# Fitting an antibody Fv to the UPF0311 protein HNR25_004484

How does an antibody grip a surface that mixes acidic and basic side chains, aromatic rings and a loop of small residues? Charges need partners or water, while nonpolar groups need close company. That is the problem posed by our target, the UPF0311 protein HNR25_004484 from Actinomycetes. Nothing here is measured in a lab: the structures are computed, and each effect is judged from the predicted interface.

The target sequence: MPLTLEYAFTVTVELGEPREVGTTYAGFRRVIPIAGGTVDGPALTGEVLPGGADWNLVRPDGAVHVWARYEIRSADGAVITVVNEGLADPAGPPGGGAARACPTHPVFEVPEGGPTWLNTAFFAGRLSLPTEPGDPVAVDVHRILAQ

The starting Fv: VH: DVQLQESGPSLVKPSQTLSLTCSVTGDSSRGKLRSWIRKFPGNRLEYMGFVTQTGDTYYNPSLKSRISITRDTSKNQYYLDLNSVTTEDTATYYCANMPGDYWGQGTLVTVSA VL: DIVLTQSPATLSVTPGNSVSLSCRASQSVYSLLHWYQQKSHESPRLLIKYAKILASGIPSRFSGSGSGTDFTLSINSVETEDFGMYFCQQHYTPHGTFGGGTKLEIK

Co-folded model of the target and the binder:
Amino acid sequence: MPLTLEYAFTVTVELGEPREVGTTYAGFRRVIPIAGGTVDGPALTGEVLPGGADWNLVRPDGAVHVWARYEIRSADGAVITVVNEGLADPAGPPGGGAARACPTHPVFEVPEGGPTWLNTAFFAGRLSLPTEPGDPVAVDVHRILAQ
Amino acid sequence: DVQLQESGPSLVKPSQTLSLTCSVTGDSSRGKLRSWIRKFPGNRLEYMGFVTQTGDTYYNPSLKSRISITRDTSKNQYYLDLNSVTTEDTATYYCANMPGDYWGQGTLVTVSA
Amino acid sequence: DIVLTQSPATLSVTPGNSVSLSCRASQSVYSLLHWYQQKSHESPRLLIKYAKILASGIPSRFSGSGSGTDFTLSINSVETEDFGMYFCQQHYTPHGTFGGGTKLEIK
Repeated sequence: MPLTLEYAFTVTVELGEPREVGTTYAGFRRVIPIAGGTVDGPALTGEVLPGGADWNLVRPDGAVHVWARYEIRSADGAVITVVNEGLADPAGPPGGGAARACPTHPVFEVPEGGPTWLNTAFFAGRLSLPTEPGDPVAVDVHRILAQ
Repeated sequence: DVQLQESGPSLVKPSQTLSLTCSVTGDSSRGKLRSWIRKFPGNRLEYMGFVTQTGDTYYNPSLKSRISITRDTSKNQYYLDLNSVTTEDTATYYCANMPGDYWGQGTLVTVSA
Repeated sequence: DIVLTQSPATLSVTPGNSVSLSCRASQSVYSLLHWYQQKSHESPRLLIKYAKILASGIPSRFSGSGSGTDFTLSINSVETEDFGMYFCQQHYTPHGTFGGGTKLEIK
């Protein structure tokens, strides 16, 4: 049986001005602040809280590593910690051009009294850049089912 | 204030495509998901499907061979196409947010020869 | 598909009394259950989201409880404006499903 994906919700993430570290032993480092956003979907609604960031890395092999840590607040008021890790293929899409999306694995830590089912489900994400400049980045979150 | 309004024909012949438009005003958020829901005679509600802000679509399995939901973000409009209709598709059709905090007024579509 | 069974089908009540409406799911939907009111010739109105959260603009006499498979909508001191149809909806699956409804009518 192949793994299946079941759509849960989309996190829209508003980004702030990148802080460039530059070239390090690990690659080209930048820290991209998270300024806010929304959560919308059948399984969760809420808002993205400001204060987190993506510790973004362009690796020496050209892959772009995304590692974001931030909080969301669900509609019931729970504050949920998110770590979202992803990797963009250095080859880009067939036929050239820059990658517009990459796969991620978001992990949630939900307090008692909140939507705790997020603590025991396993997720895949699709991080995509907006089609218009200035629009937020989207992460389409899916539950992974091993049925 | 957010307003949703359905528009389209009130009468469709069997085997044709039912096409409806949902126009949204007062909602500038691109993160809102838009749903189509219908109410049959006898007060039964059926969730038809939705489109995400990124354009991905999720359909009721009972309709998936016949349904298409699309969007035009420049017009803030959302569309329902239901192919090969029969008299069993006669219903009041609604567009709504997810979760459904705002609904259109609904439009009755009758499928009849 | 997840089946939602609402009971009773019809509930007659004298204004001022309190009532409870039941919704049972065929499998766990966690807290991903919503309640709507629909009056004659009107669109549905969201009352309760995520089992327990009162929707904006809804009077505090409405409340929701439950999780998993058993859910309850409670109306304290029913008012004449509350008569109509009540539906539950699960959205644990992307194509949410609705219950068959409970008609609340004047006794």

Binder residues carry H: for the heavy chain or L: for the light chain, and target residues have no prefix. Numbering runs sequentially along each chain.

At the start, H:Leu33, H:Phe50, H:Thr52 and H:Tyr58 gather around the target's Tyr7. Both chains meet the loop from Gly41 to Thr45, and the light chain also reaches Ala75, Asp76, Trp117 and Arg143. Each round is compared with the working design, the best one so far.

1. We begin with H:M98S in CDR-H3, where the methionine rests against Gly41 and Pro42. Predicted affinity is about the same, so the methionine stays. Serine only grazes Pro42 and Thr45, while H:Lys32 settles against Asp40 and H:Leu33 lets go of Tyr7 and Asp40. The methionine's packing seems to be dispensable.

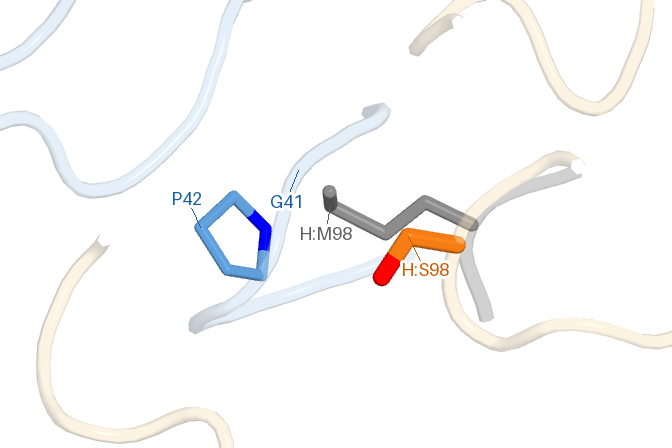
H:M98S beside Gly41 and Pro42, with the old side chain in gray, the new one in orange and target residues in blue. Throughout, dashed lines are the polar contacts of just the one model drawn; the text counts only contacts that most of the models share.

2. H:T52M replaces a CDR-H2 threonine that lies against Tyr7. The variant is expected to be a far weaker binder, and it is dropped. No reliable pose emerges, so we cannot read its contacts. Plausibly, the long methionine finds no room among the residues surrounding Tyr7.

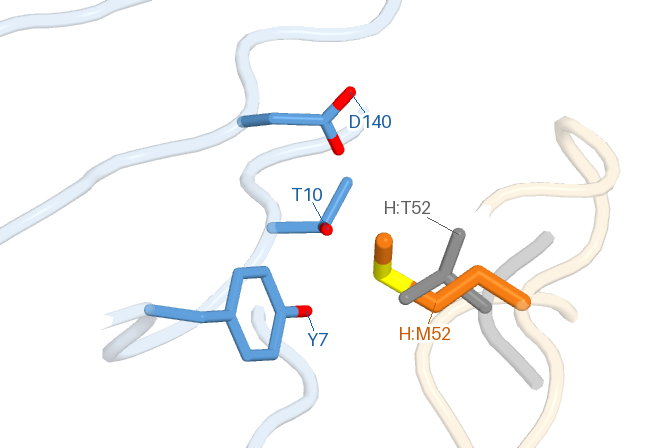
H:T52M laid onto the earlier design's pose, with Tyr7, Thr10 and Asp140.

3. In CDR-H1, H:K32N changes a lysine that just brushes Asp40. The mutation is expected to make little difference and is not kept. Asparagine brushes Asp40 just as lightly, which suggests that the lysine's charge gains little from this neighboring acid.

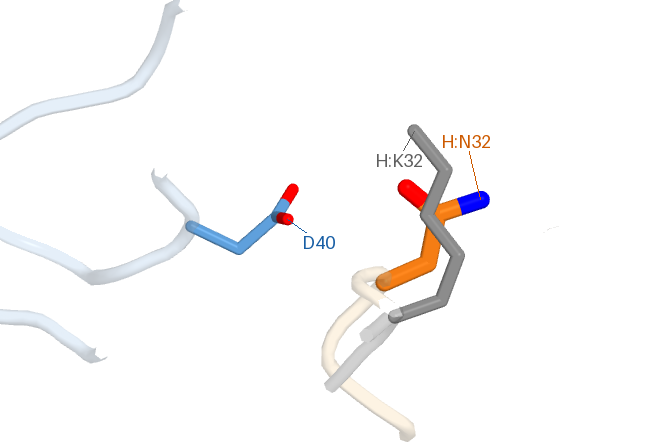
H:K32N next to the target's Asp40.

4. Over in CDR-L1, L:L32R puts arginine in place of a leucine that leans on Ala43 and Trp117. This is predicted to destabilize the complex severely, and the leucine remains. The binder's placement becomes uncertain. A likely reason is that a long, charged side chain suits these nonpolar neighbors poorly.

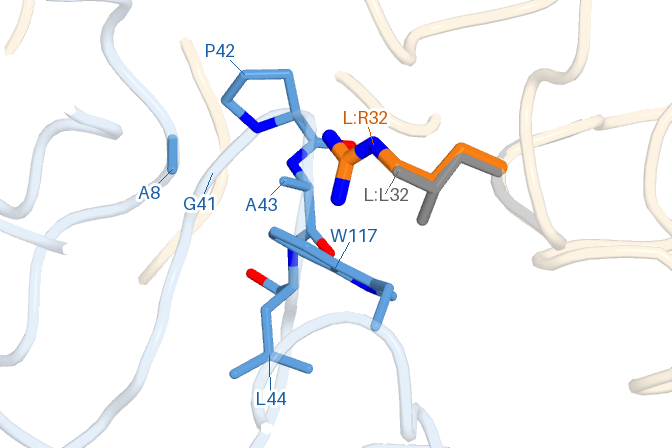
L:L32R laid onto the earlier design's pose, with Ala8, Gly41 to Leu44, and Trp117.

5. H:T54N alters a CDR-H2 threonine that hydrogen bonds to Asp140. Predicted affinity hardly moves, and the working design stands. Asparagine also bonds to Asp140, so its amide apparently does the same job as the hydroxyl.

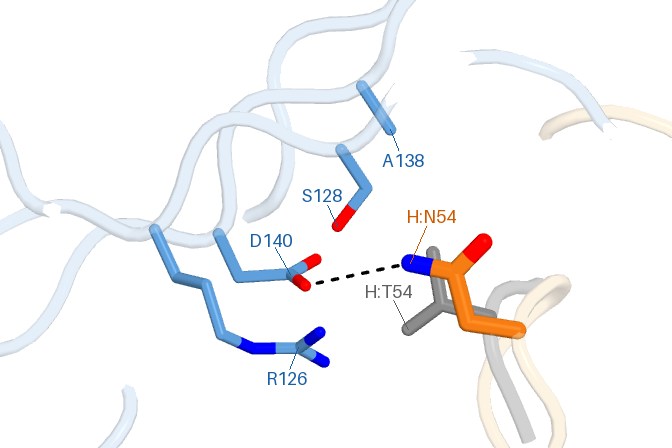
H:T54N among Arg126, Ser128, Ala138 and Asp140.

6. L:Y92S removes a CDR-L3 ring that lies against Arg143. We can expect an about equally strong binder, and the tyrosine is retained. Serine makes only a glancing contact with Glu6. In this design, then, the packing against Arg143 appears to add little.

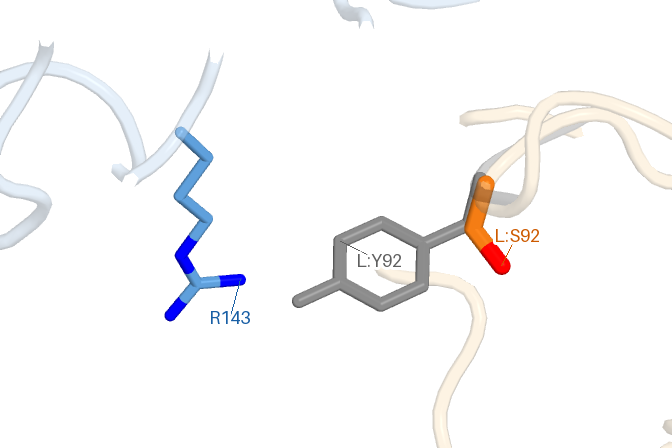
L:Y92S beside the target's Arg143.

7. With L:L32F, the leucine against Ala43 and Trp117 becomes phenylalanine. Predicted affinity is much lower, so the mutation is discarded. There is no trustworthy pose to inspect. Since phenylalanine is uncharged and fares badly as arginine does, bulk is the likelier shared problem.

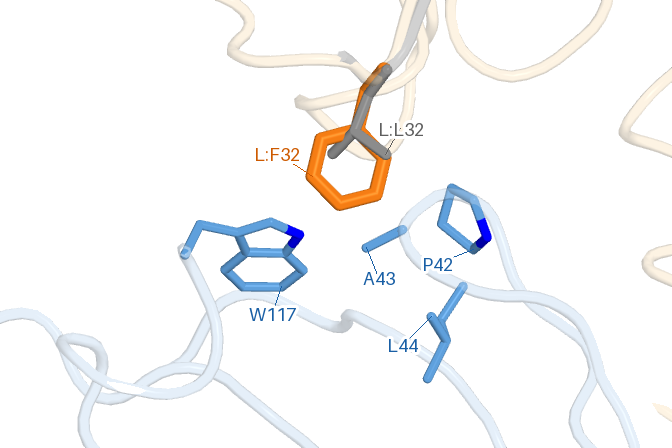
L:L32F laid onto the earlier design's pose, with Pro42, Ala43, Leu44 and Trp117.

8. H:T54K swaps the threonine bonded to Asp140 for lysine. It is expected to hurt a great deal, and the threonine stays. You might picture a salt bridge to Asp140, but the prediction settles on no dependable arrangement. Lysine may be too long for this spot, or the nearby Arg126 may repel it.

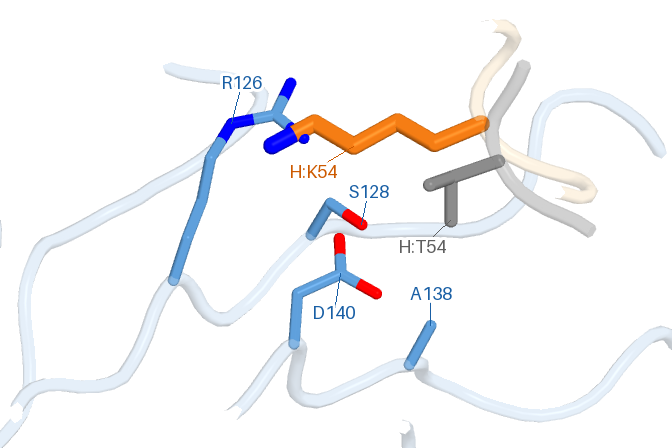
H:T54K laid onto the earlier design's pose, with Arg126, Ser128, Ala138 and Asp140.

9. L:L32V shortens the leucine that touches Ala43 and Trp117. Predicted affinity is much higher, and this becomes the working design. Valine keeps only the Ala43 contact. Elsewhere, L:Tyr92 reaches Trp117, L:Thr93 meets Glu6, H:Leu33 trades Tyr7 and Asp40 for Pro42, and H:Met98 loses Pro42. The smaller side chain probably lets the whole Fv seat itself better, which also fits the results for arginine and phenylalanine.

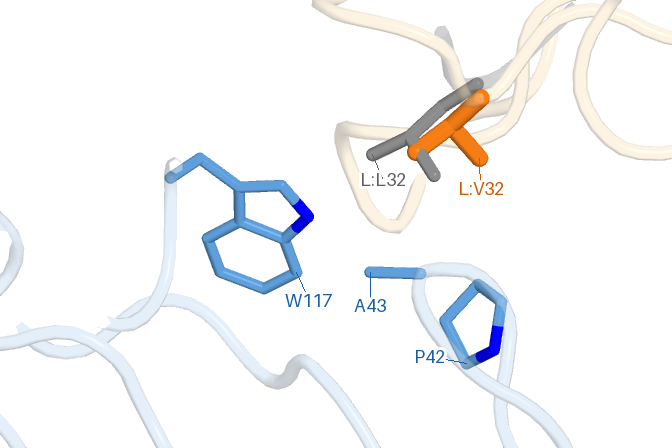
L:L32V with Pro42, Ala43 and Trp117.

10. L:Y30F takes the hydroxyl off a CDR-L1 tyrosine resting on Trp117. The complex is predicted to be about as stable as before, so the tyrosine remains. Phenylalanine rests on Trp117 too, suggesting that the ring alone supplies this contact.

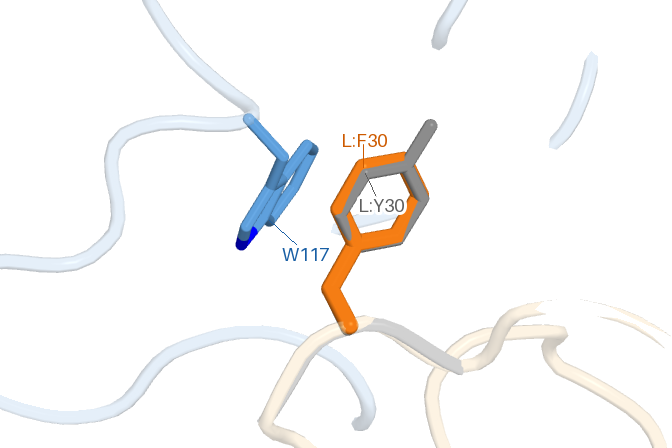
L:Y30F against the target's Trp117.

11. In CDR-L3, L:P94T replaces a proline that sits against Glu6 and Tyr7. The mutation is predicted to stabilize the complex, and it joins L:L32V in the working design. Threonine exchanges that packing for a hydrogen bond to the backbone of Tyr7. Proline has no hydrogen bond donor, so the new polar link is a reasonable explanation for the gain.

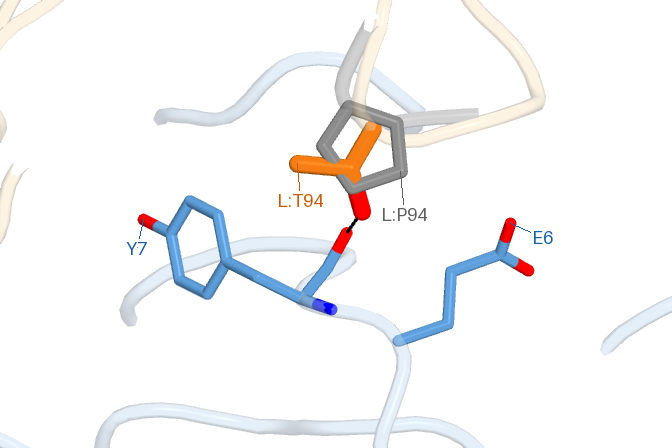
L:P94T alongside Glu6 and Tyr7.

12. L:V32F puts phenylalanine where the valine now touches Ala43. The result is expected to be a much weaker binder, and we keep the valine. The Fv cannot be placed with confidence, as in round 7. Even with L:Thr94 present, the ring seems too large for this position.

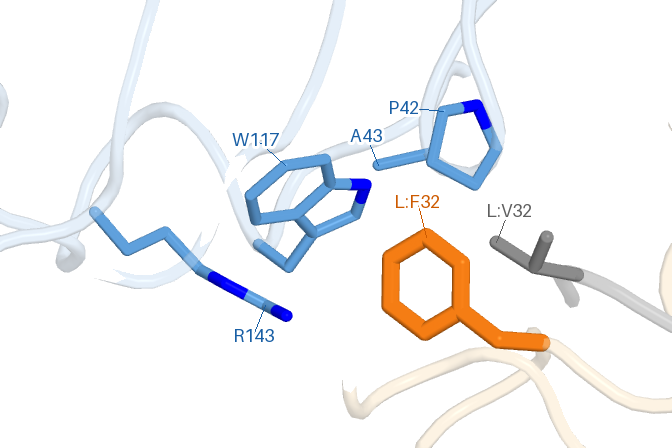
L:V32F with Pro42, Ala43, Trp117 and Arg143.

13. H:T54S trims a methyl group from the threonine that both touches Asp140 and hydrogen bonds to it. Predicted affinity is essentially level, and the mutation is not carried forward. Serine holds no steady contact with the target, and H:Gln53 loses Thr10. The bond to Asp140 therefore looks optional, and lysine's trouble more likely comes from what it adds.

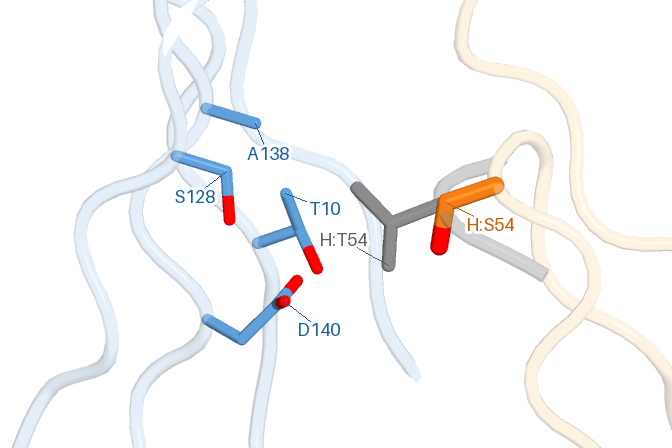
H:T54S among Thr10, Ser128, Ala138 and Asp140.

14. In CDR-L2, L:I53L reshapes an isoleucine lying over Ala75 and Asp76. It is expected neither to help nor to hurt, so the isoleucine stays. Leucine covers the same two residues, and H:Met98 picks up Gly41. This patch apparently accepts either branching pattern.

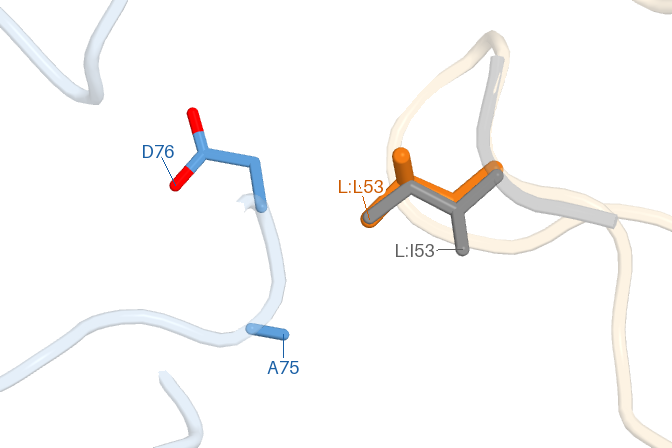
L:I53L beside Ala75 and Asp76.

15. L:H91W enlarges a CDR-L3 histidine that presses on Pro42. Predicted affinity is lower, and the histidine is retained. Tryptophan still presses on Pro42, so the contacts do not explain the loss. Crowding by the larger ring is one possibility.

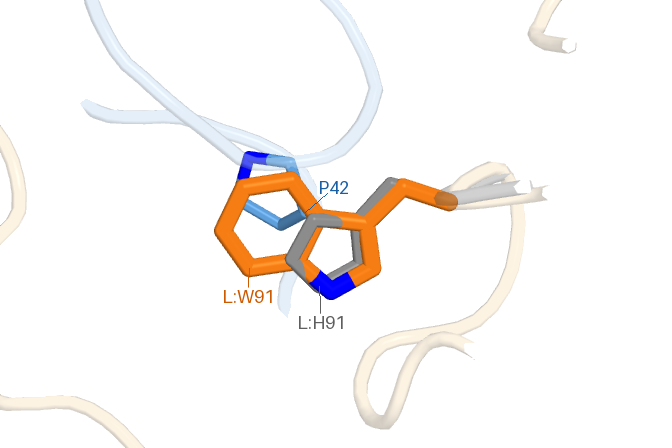
L:H91W at the target's Pro42.

16. L:Y92R changes the tyrosine that now touches Trp117 and Arg143 and makes a backbone hydrogen bond to Arg143. This is predicted to destabilize the complex, and the tyrosine stays. Arginine forms a salt bridge with Glu6 but sits close to the positive Arg143. Meanwhile, L:Tyr30 gains a hydrogen bond to Arg143 and L:Tyr50 touches Leu44. Because serine is tolerated in round 6, repulsion seems a likelier cause than the missing ring, although that round uses an earlier working design.

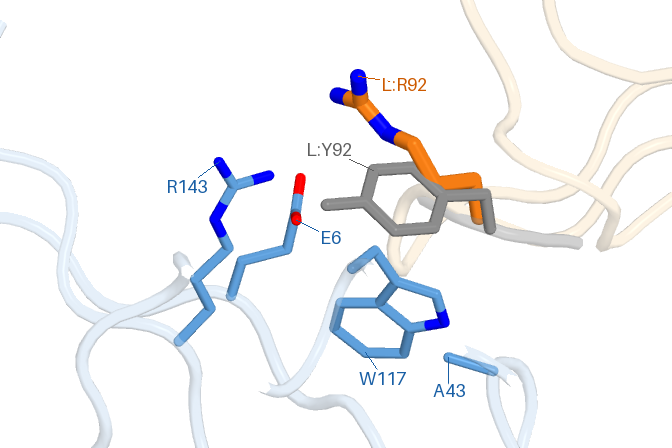
L:Y92R with Glu6, Ala43, Trp117 and Arg143.

The best design overall carries L:L32V and L:P94T. It is expected to be a far stronger binder than the starting Fv, and its interface is predicted with confidence.

Its sequence: VH: DVQLQESGPSLVKPSQTLSLTCSVTGDSSRGKLRSWIRKFPGNRLEYMGFVTQTGDTYYNPSLKSRISITRDTSKNQYYLDLNSVTTEDTATYYCANMPGDYWGQGTLVTVSA VL: DIVLTQSPATLSVTPGNSVSLSCRASQSVYSVLHWYQQKSHESPRLLIKYAKILASGIPSRFSGSGSGTDFTLSINSVETEDFGMYFCQQHYTTHGTFGGGTKLEIK

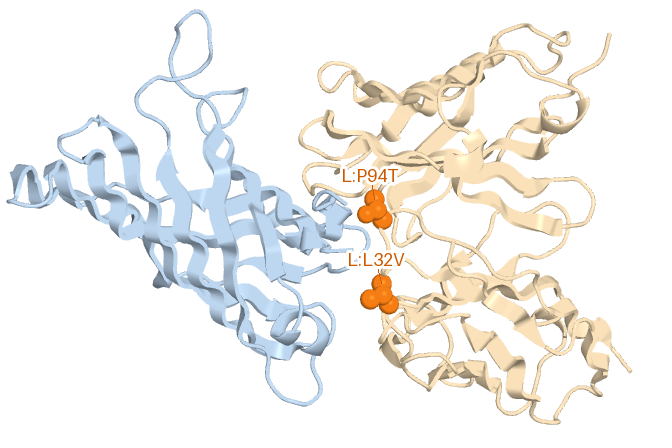
The whole final complex, with the target in pale blue, the binder in pale orange and the side chains of L:Val32 and L:Thr94 as orange spheres.

So what does this target want from a binder? The predictions favor a close fit around the loop from Gly41 to Thr45. The clearest preference is for a compact nonpolar side chain, L:Val32, against Ala43. Beside it, L:His91 suits Pro42 better than tryptophan does, and at the backbone of Tyr7 a hydrogen-bonding L:Thr94 is favored over proline.

The modelled interface also rests on H:Phe50, H:Tyr58 and a short H:Thr52 around Tyr7, on H:Leu33 against Gly41 and Pro42, and on hydrogen bonds from L:Tyr50 to Thr45. Of these, only H:Thr52 is tested by mutation. There is more freedom elsewhere: L:Tyr30 can be phenylalanine, L:Ile53 can be leucine, and H:Thr54 can be another small polar residue, while H:Lys32 and H:Met98 each tolerate a shorter polar replacement.

What the predictions disfavor is extra bulk or misplaced positive charge. Avoid large side chains in place of L:Val32, methionine in place of H:Thr52, lysine in place of H:Thr54 and arginine in place of L:Tyr92. Both Asp140 and Glu6 have a target arginine nearby, so check the neighbors before offering either acid a positive partner.